The starting design was a largely helical, 86-residue minibinder against a bacterial Rrf2 family transcriptional regulator.

Target sequence: MSYSLSLSKAILVVIFVSDKIQQGMFDFLPTKTIAEVINIPRPTLVKILQNLSRVGILETKEGKNGGVRLAKSPKELTVLDIFNAMESDKSLFQTSFNILAEGGRPDKAQESVAQLLNSAEREMKKTLATKTIAEILEEMS

Starting binder: PSLEEIKTKEFKEKFLLDWLEENGVSLEEFIELFEKNVPVGEESKIVDDFYLYFYDFAEEQYEDENEREEYLAQFLEDLKEYLKAQ

Computed backbone of the complex, before any changes:
Amino acid sequence: MSYSLSLSKAILVVIFVSDKIQQGMFDFLPTKTIAEVINIPRPTLVKILQNLSRVGILETKEGKNGGVRLAKSPKELTVLDIFNAMESDKSLFQTSFNILAEGGRPDKAQESVAQLLNSAEREMKKTLATKTIAEILEEMS
Amino acid sequence: PSLEEIKTKEFKEKFLLDWLEENGVSLEEFIELFEKNVPVGEESKIVDDFYLYFYDFAEEQYEDENEREEYLAQFLEDLKEYLKAQ
């Protein structure tokens, strides 16, 4: 099982945007600046920004002085919020199996495996919910 | 298409040209917007829309994120060469 590299990049994007806006350097941070500093391929960055904007974590401004900024306070934004924005349409684990046989034993085996994997996902999400972006920014000082 | 086919420059050029035709965008217009590297906006929306289309294609082809990111990077290099030659 591998974690999404897009998640890690999305967290760094939010941290970078939050940091630069908090420092008063920009009203909206240019997307070109983000791509150059974090070294993210443009298609990947555009996808990250789309996902984060869709759920209201970032807001965008078009045109000459446009870019992105946080739409929520860093104090109210957790790493889990970013995770959900990037993975909202998928479970971390695929627990639907192609059935080769029916009956009590195959069904119970599928249920047992699904319960174990769902439990692991819940524990991971609890960890991601414990940290806000504001707390990460404080740790950077 | 096969993984070998999608790595060719010919495939990547056709991929872009087919998308441009479907979306009513001329190659000249795309080159101008692509070279400006404009922040998010109406004029940069065309390039962003292509990037999203391309990303979704790469995601369908590659389960491994490292392989997908490598493909995206190489595709962009080939695209830049193609557009520069036009």

All structures and effects here were computed by modelling the interface, and none was confirmed by experiment.

On the binder's helix 4, Asp48, Tyr51, Leu52, Phe54 and Tyr55 lay against the target helix spanning Arg42 to Gln50, and Asp56 formed a salt bridge with target Lys47. On helix 5, binder Glu65 hydrogen-bonded to target Ser4 and Leu5, while binder Glu69 paired with target Lys9 and hydrogen-bonded to target Thr44. In a binder loop, Glu42 sat near the like charge of target Glu62.

## Trial 1: G41K

G41K left computed binding about the same, so the start remained the running best. The binder's loop glycine had grazed target Glu62, and the lysine only grazed target Lys64. Neighbouring residues gained packing, but binder Glu69 lost its hydrogen bond to target Thr44.

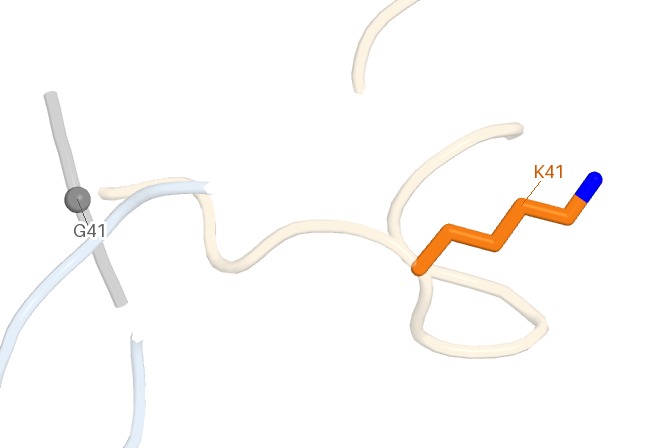
G41K with the old binder laid onto the new pose, old side chain gray and new orange; target residues, blue in close-ups, are too distant to appear here. Throughout, dashed lines are the polar contacts of just the one model drawn; some don't hold up in repeat predictions, and the text doesn't count them.

## Trial 2: N37W+P39L

With N37W+P39L, computed binding went down sharply, and the pair was dropped. Both original helix 3 residues had sat at the interface's edge, near target Thr31, Lys32 and Arg42. The variant could not be placed reliably, so no contacts explain the loss or single out either substitution.

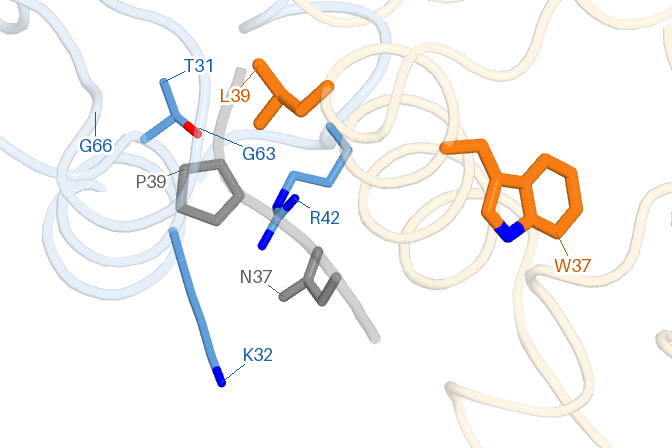
N37W+P39L laid onto the earlier pose, with target Thr31, Lys32, Arg42, Gly63 and Gly66.

## Trial 3: Y51L

Computed binding went up with Y51L, which entered the running best. Like the tyrosine, this helix 4 leucine rested against target Arg42, Pro43 and Val46. Elsewhere, binder Glu43 gained hydrogen bonds to target Thr31, and binder Leu72 met target Pro43. The smaller side chain may have let the binder settle more closely.

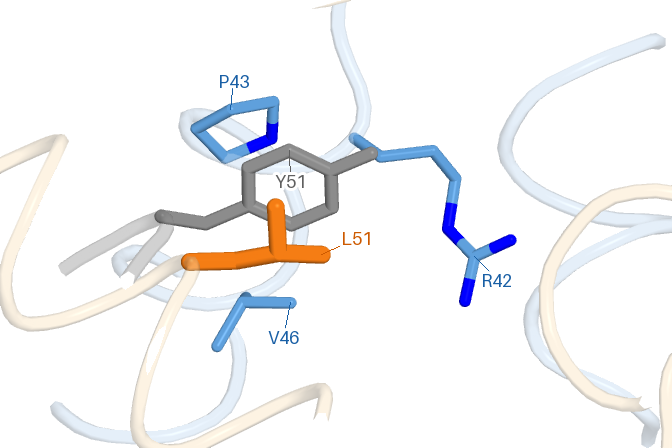
Y51L with target Arg42, Pro43 and Val46.

## Trial 4: P39D

P39D sent computed binding up and was carried forward. The backbone of this helix 3 proline had hydrogen-bonded to target Lys32, whereas the aspartate only brushed that residue. The contacts do not explain the gain, though longer-range attraction to the lysine is plausible.

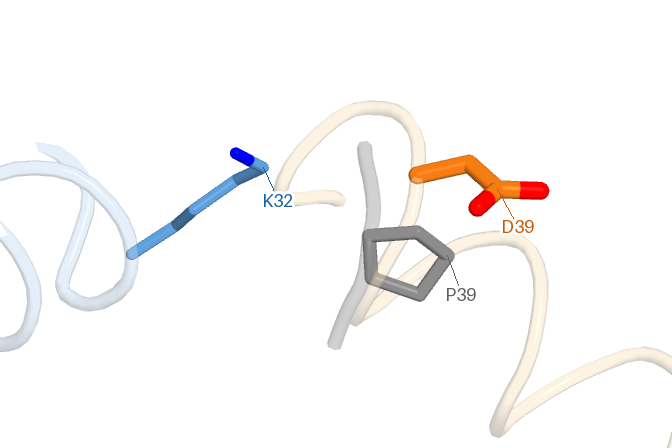
P39D with target Lys32.

## Trial 5: L72R

After L72R, computed binding went far down, and the leucine stayed. From helix 5 it had covered target Pro41 and Pro43, while the arginine left both and scarcely reached target Thr44. A charged side chain probably made a poor partner for the two nonpolar rings.

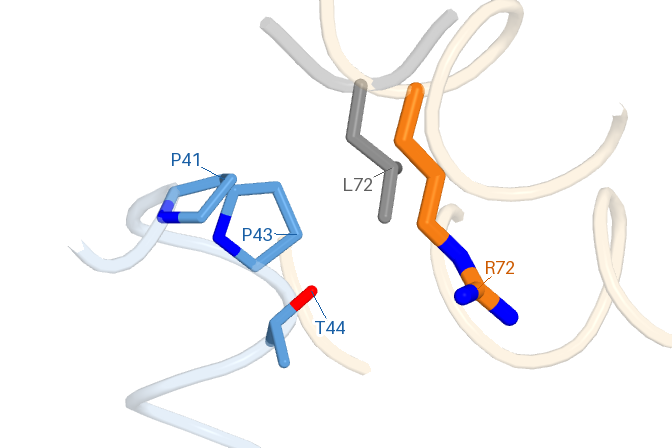
L72R with target Pro41, Pro43 and Thr44.

## Trial 6: E43Q+L52H

E43Q+L52H brought computed binding down steeply and was not kept. In the binder's loop, Gln43 retained the glutamate's contacts. On helix 4, His52 still lay against target Lys47 and Gln50 and added hydrogen bonds to both, while binder Asp48 lost a salt bridge to target Arg42. These changes do not readily explain so large a drop, and neither substitution was tested alone.

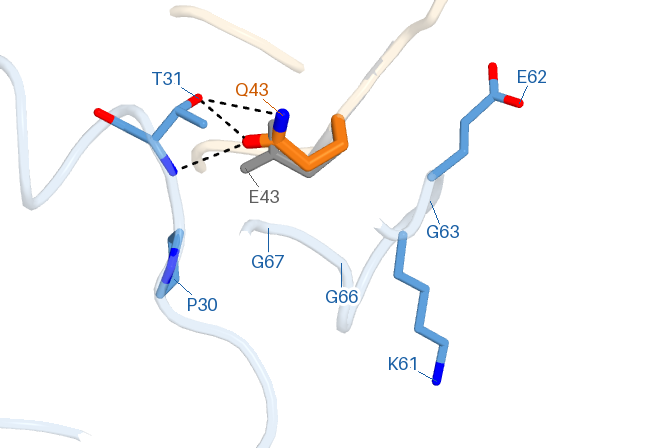
E43Q with target Thr31, Glu62, Gly63 and their neighbours.

## Trial 7: T8N+A73S

Computed binding held steady with T8N+A73S, and the running best stood. Binder position 8, in a loop, had no lasting target contact, and position 73 on helix 5 only skimmed target Pro41 before and after. The bridge from binder Asp48 to target Arg42 disappeared here too, suggesting that it mattered little.

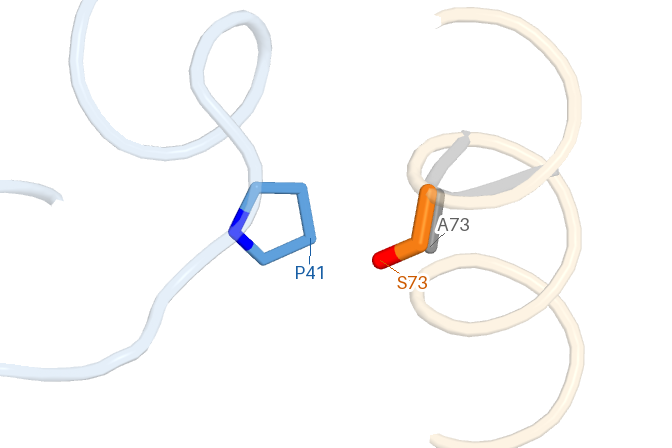
A73S with target Pro41.

## Trial 8: F54L+E69D

F54L+E69D moved computed binding up, and both substitutions joined the running best. On helix 5, Asp69 kept the glutamate's packing against target Pro41 and Thr44 and its hydrogen bond to the latter. It also restored the salt bridge to target Lys9, which had lapsed since the start. Binder position 54 went from no steady contact to a light touch on target Pro43. The shorter acid may have fitted better, but the credit belongs to the pair.

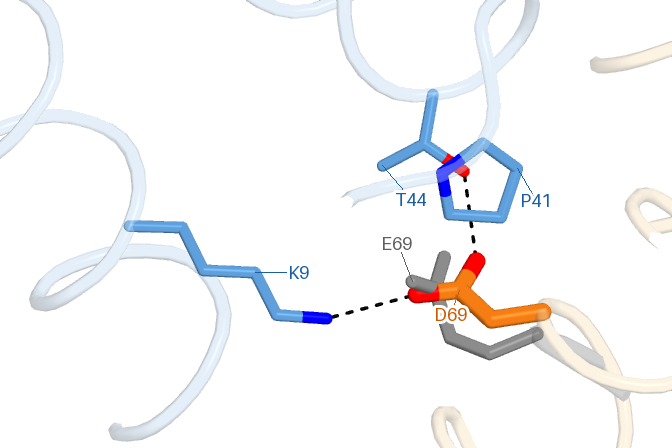
E69D with target Lys9, Pro41 and Thr44.

## Trial 9: E65Q

E65Q made no real difference to computed binding and was left out. The helix 5 glutamate had lain against target Ser2 and Leu5 and hydrogen-bonded to target Ser6, while the glutamine made only glancing contacts. These interactions near the target's N-terminus apparently contributed little.

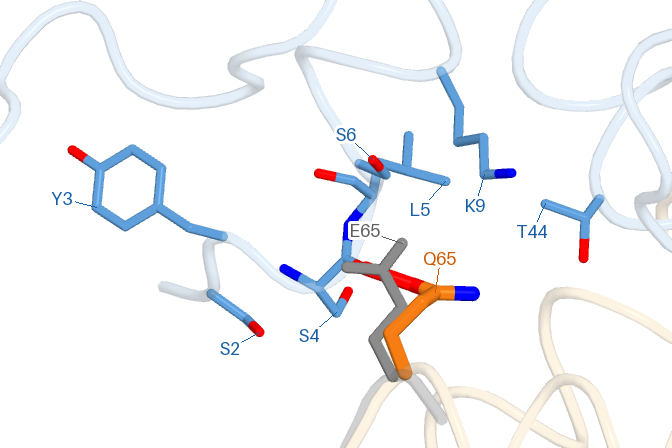
E65Q with target Ser2 through Ser6, Lys9 and Thr44.

## Trial 10: D56Q+D69F

Computed binding went down heavily with D56Q+D69F, so both aspartates stayed. They had formed the binder's salt bridges to target Lys47 and Lys9, respectively. Removing both charges and putting a bulky ring at a polar site could explain the loss, but the variant had no dependable pose in which to check this.

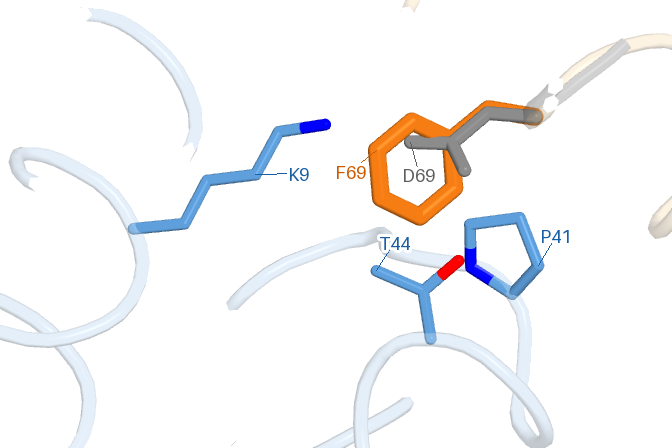
D69F laid onto the earlier pose, with target Lys9, Pro41 and Thr44.

## Trial 11: N37Y+L76I

With N37Y+L76I, computed binding stayed level, and neither substitution was adopted. Binder position 37 traded a hydrogen bond to target Arg42 for faint contacts with target Thr31, Arg42 and Val46. On helix 5, Ile76 sat against target Pro43 as the leucine had, consistent with their similar size and nonpolar character.

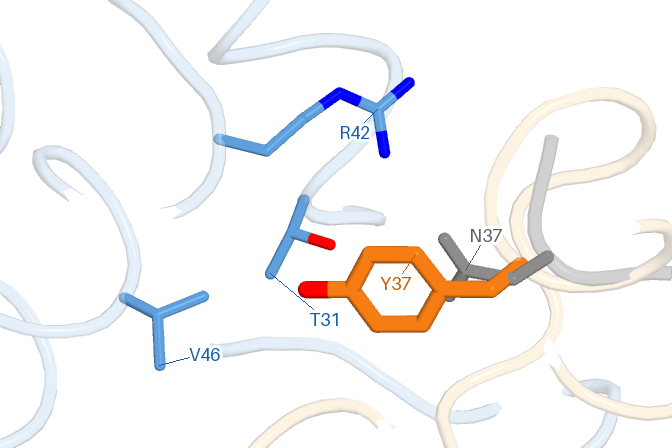
N37Y with target Thr31, Arg42 and Val46.

## Trial 12: D56Y

D56Y left computed binding essentially unchanged and was not carried forward. The helix 4 salt bridge to target Lys47 gave way to a hydrogen bond and packing against the same lysine, and binder Leu51 and Leu54 gained contacts nearby. These may have compensated for the lost charge.

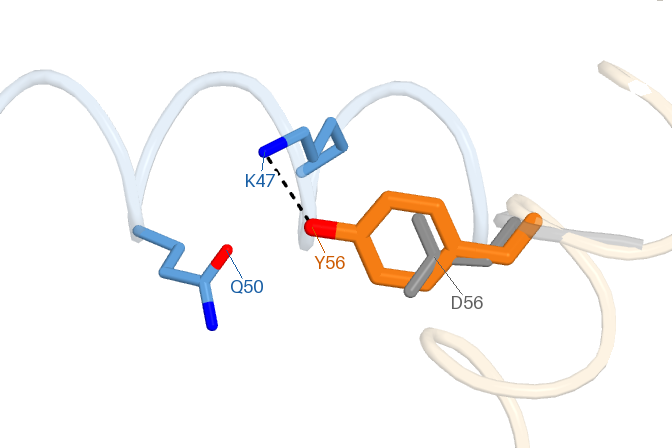
D56Y with target Lys47 and Gln50.

## Trial 13: K45A

Computed binding was much the same after K45A, and the running best kept its lysine. This helix 4 position hydrogen-bonded to target Glu62 through its own backbone, and alanine did so too, which probably made the long side chain dispensable.

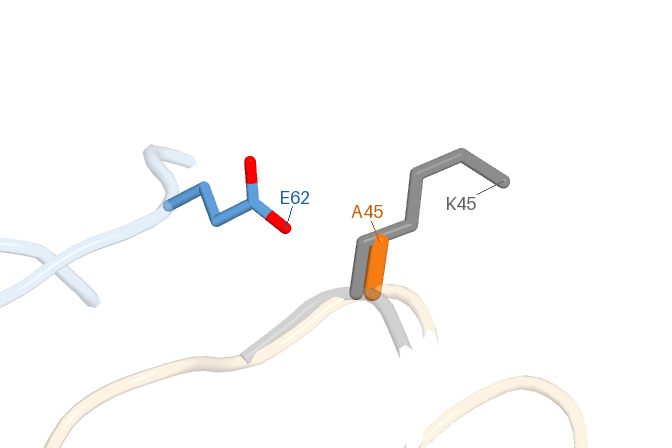
K45A with target Glu62.

## Trial 14: E43Y

E43Y took computed binding down and was discarded. The binder's loop glutamate had hydrogen-bonded to both the side chain and backbone of target Thr31 and nestled against target Gly66 and Gly67. Tyrosine lost those contacts and lay against target Lys61 and Glu62, keeping the backbone bond to target Gly63. Binder Lys45 also lost its bond to target Glu62. The ring seemed a poor fit for a polar niche suited to a slimmer hydrogen-bond acceptor.

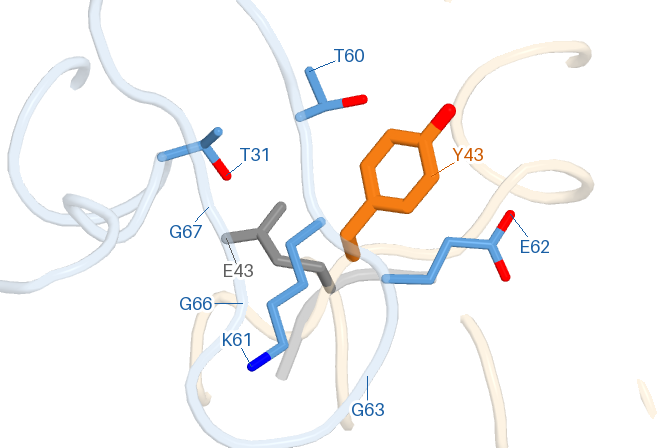
E43Y with target Thr31, Thr60 through Gly63, Gly66 and Gly67.

## Trial 15: E43F

With E43F, computed binding went down, and the glutamate remained. Phenylalanine lay against target Lys61 and Glu62 as tyrosine had, without the bonds to target Thr31, and also lost the backbone bond to target Gly63. New backbone bonds from binder Val38 and Asp39 to target Lys32 apparently could not make up for this.

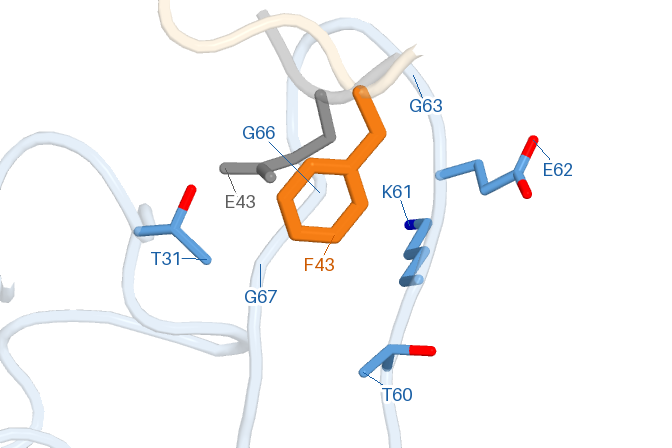
E43F with target Thr31, Thr60 through Gly63, Gly66 and Gly67.

## Trial 16: E42M

E42M produced no clear change in computed binding and was set aside. The binder's loop glutamate had leaned on target Gly63 and Lys64, and methionine kept only the glycine contact. The charge here seemed unimportant.

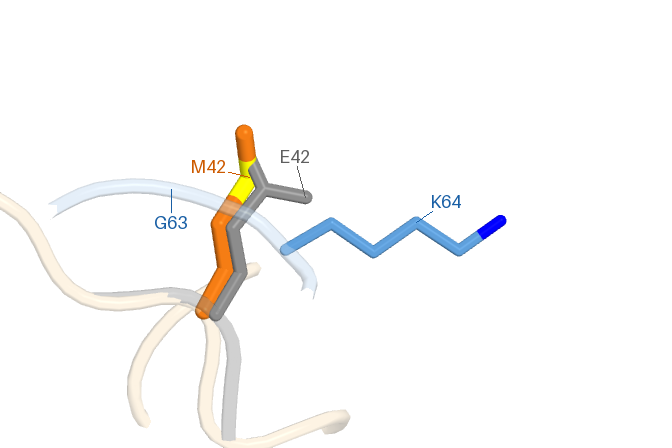
E42M with target Gly63 and Lys64.

## Trial 17: R68K

Computed binding stayed about where it was with R68K, leaving the running best in place. The helix 5 arginine had only brushed target Ser6 and Thr44, and the lysine made no lasting contact, so there was probably little to lose.

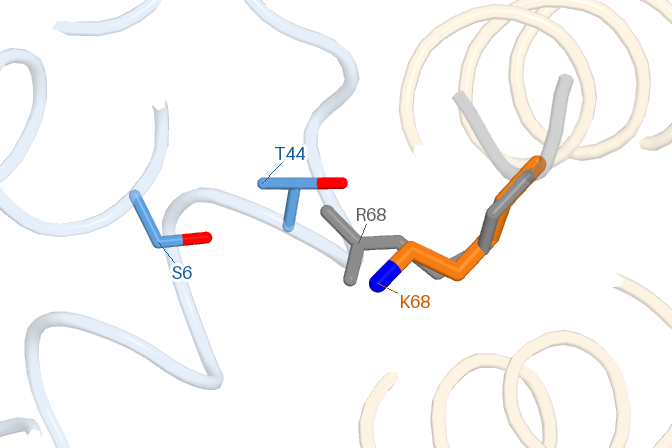
R68K with target Ser6 and Thr44.

## The overall best and what the target wants

The overall best was the design from trial 8, carrying P39D+Y51L+F54L+E69D. Its computed binding was far above that of the start, and its interface was predicted with confidence.

Final binder: PSLEEIKTKEFKEKFLLDWLEENGVSLEEFIELFEKNVDVGEESKIVDDFLLYLYDFAEEQYEDENERDEYLAQFLEDLKEYLKAQ

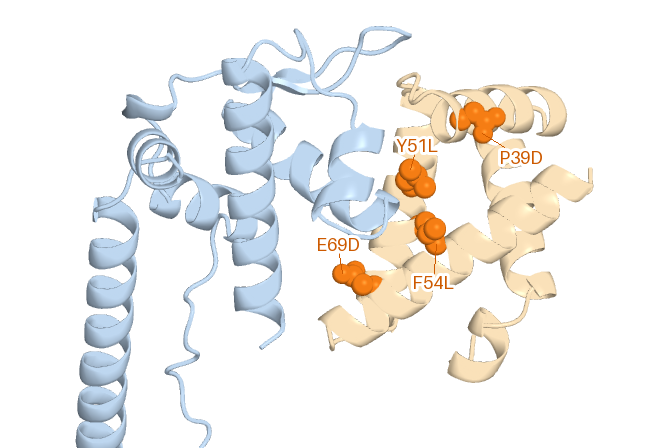
The final complex, target pale blue and binder pale orange, with side chains that differ from the start as orange spheres.

The predictions favored a largely nonpolar face over target Pro41, Pro43 and Val46, supplied by binder Leu51, Leu52, Tyr55, Leu72 and Leu76. Leucine did better than tyrosine at position 51 and far better than arginine at 72.

Around that face, they favored well-placed acids on the binder: Glu43 bonded to target Thr31, Asp39 near target Lys32, and Asp69 between target Lys9 and Thr44, although the last was introduced only together with Leu54. Target Lys47 accepted either aspartate or tyrosine at binder position 56, and binder positions 41, 42, 45, 65 and 68 tolerated the substitutions tried.

The predictions argued against aromatic rings at binder position 43 and arginine at 72. They also disfavored N37W+P39L, E43Q+L52H and D56Q+D69F, without showing which member of each pair was responsible.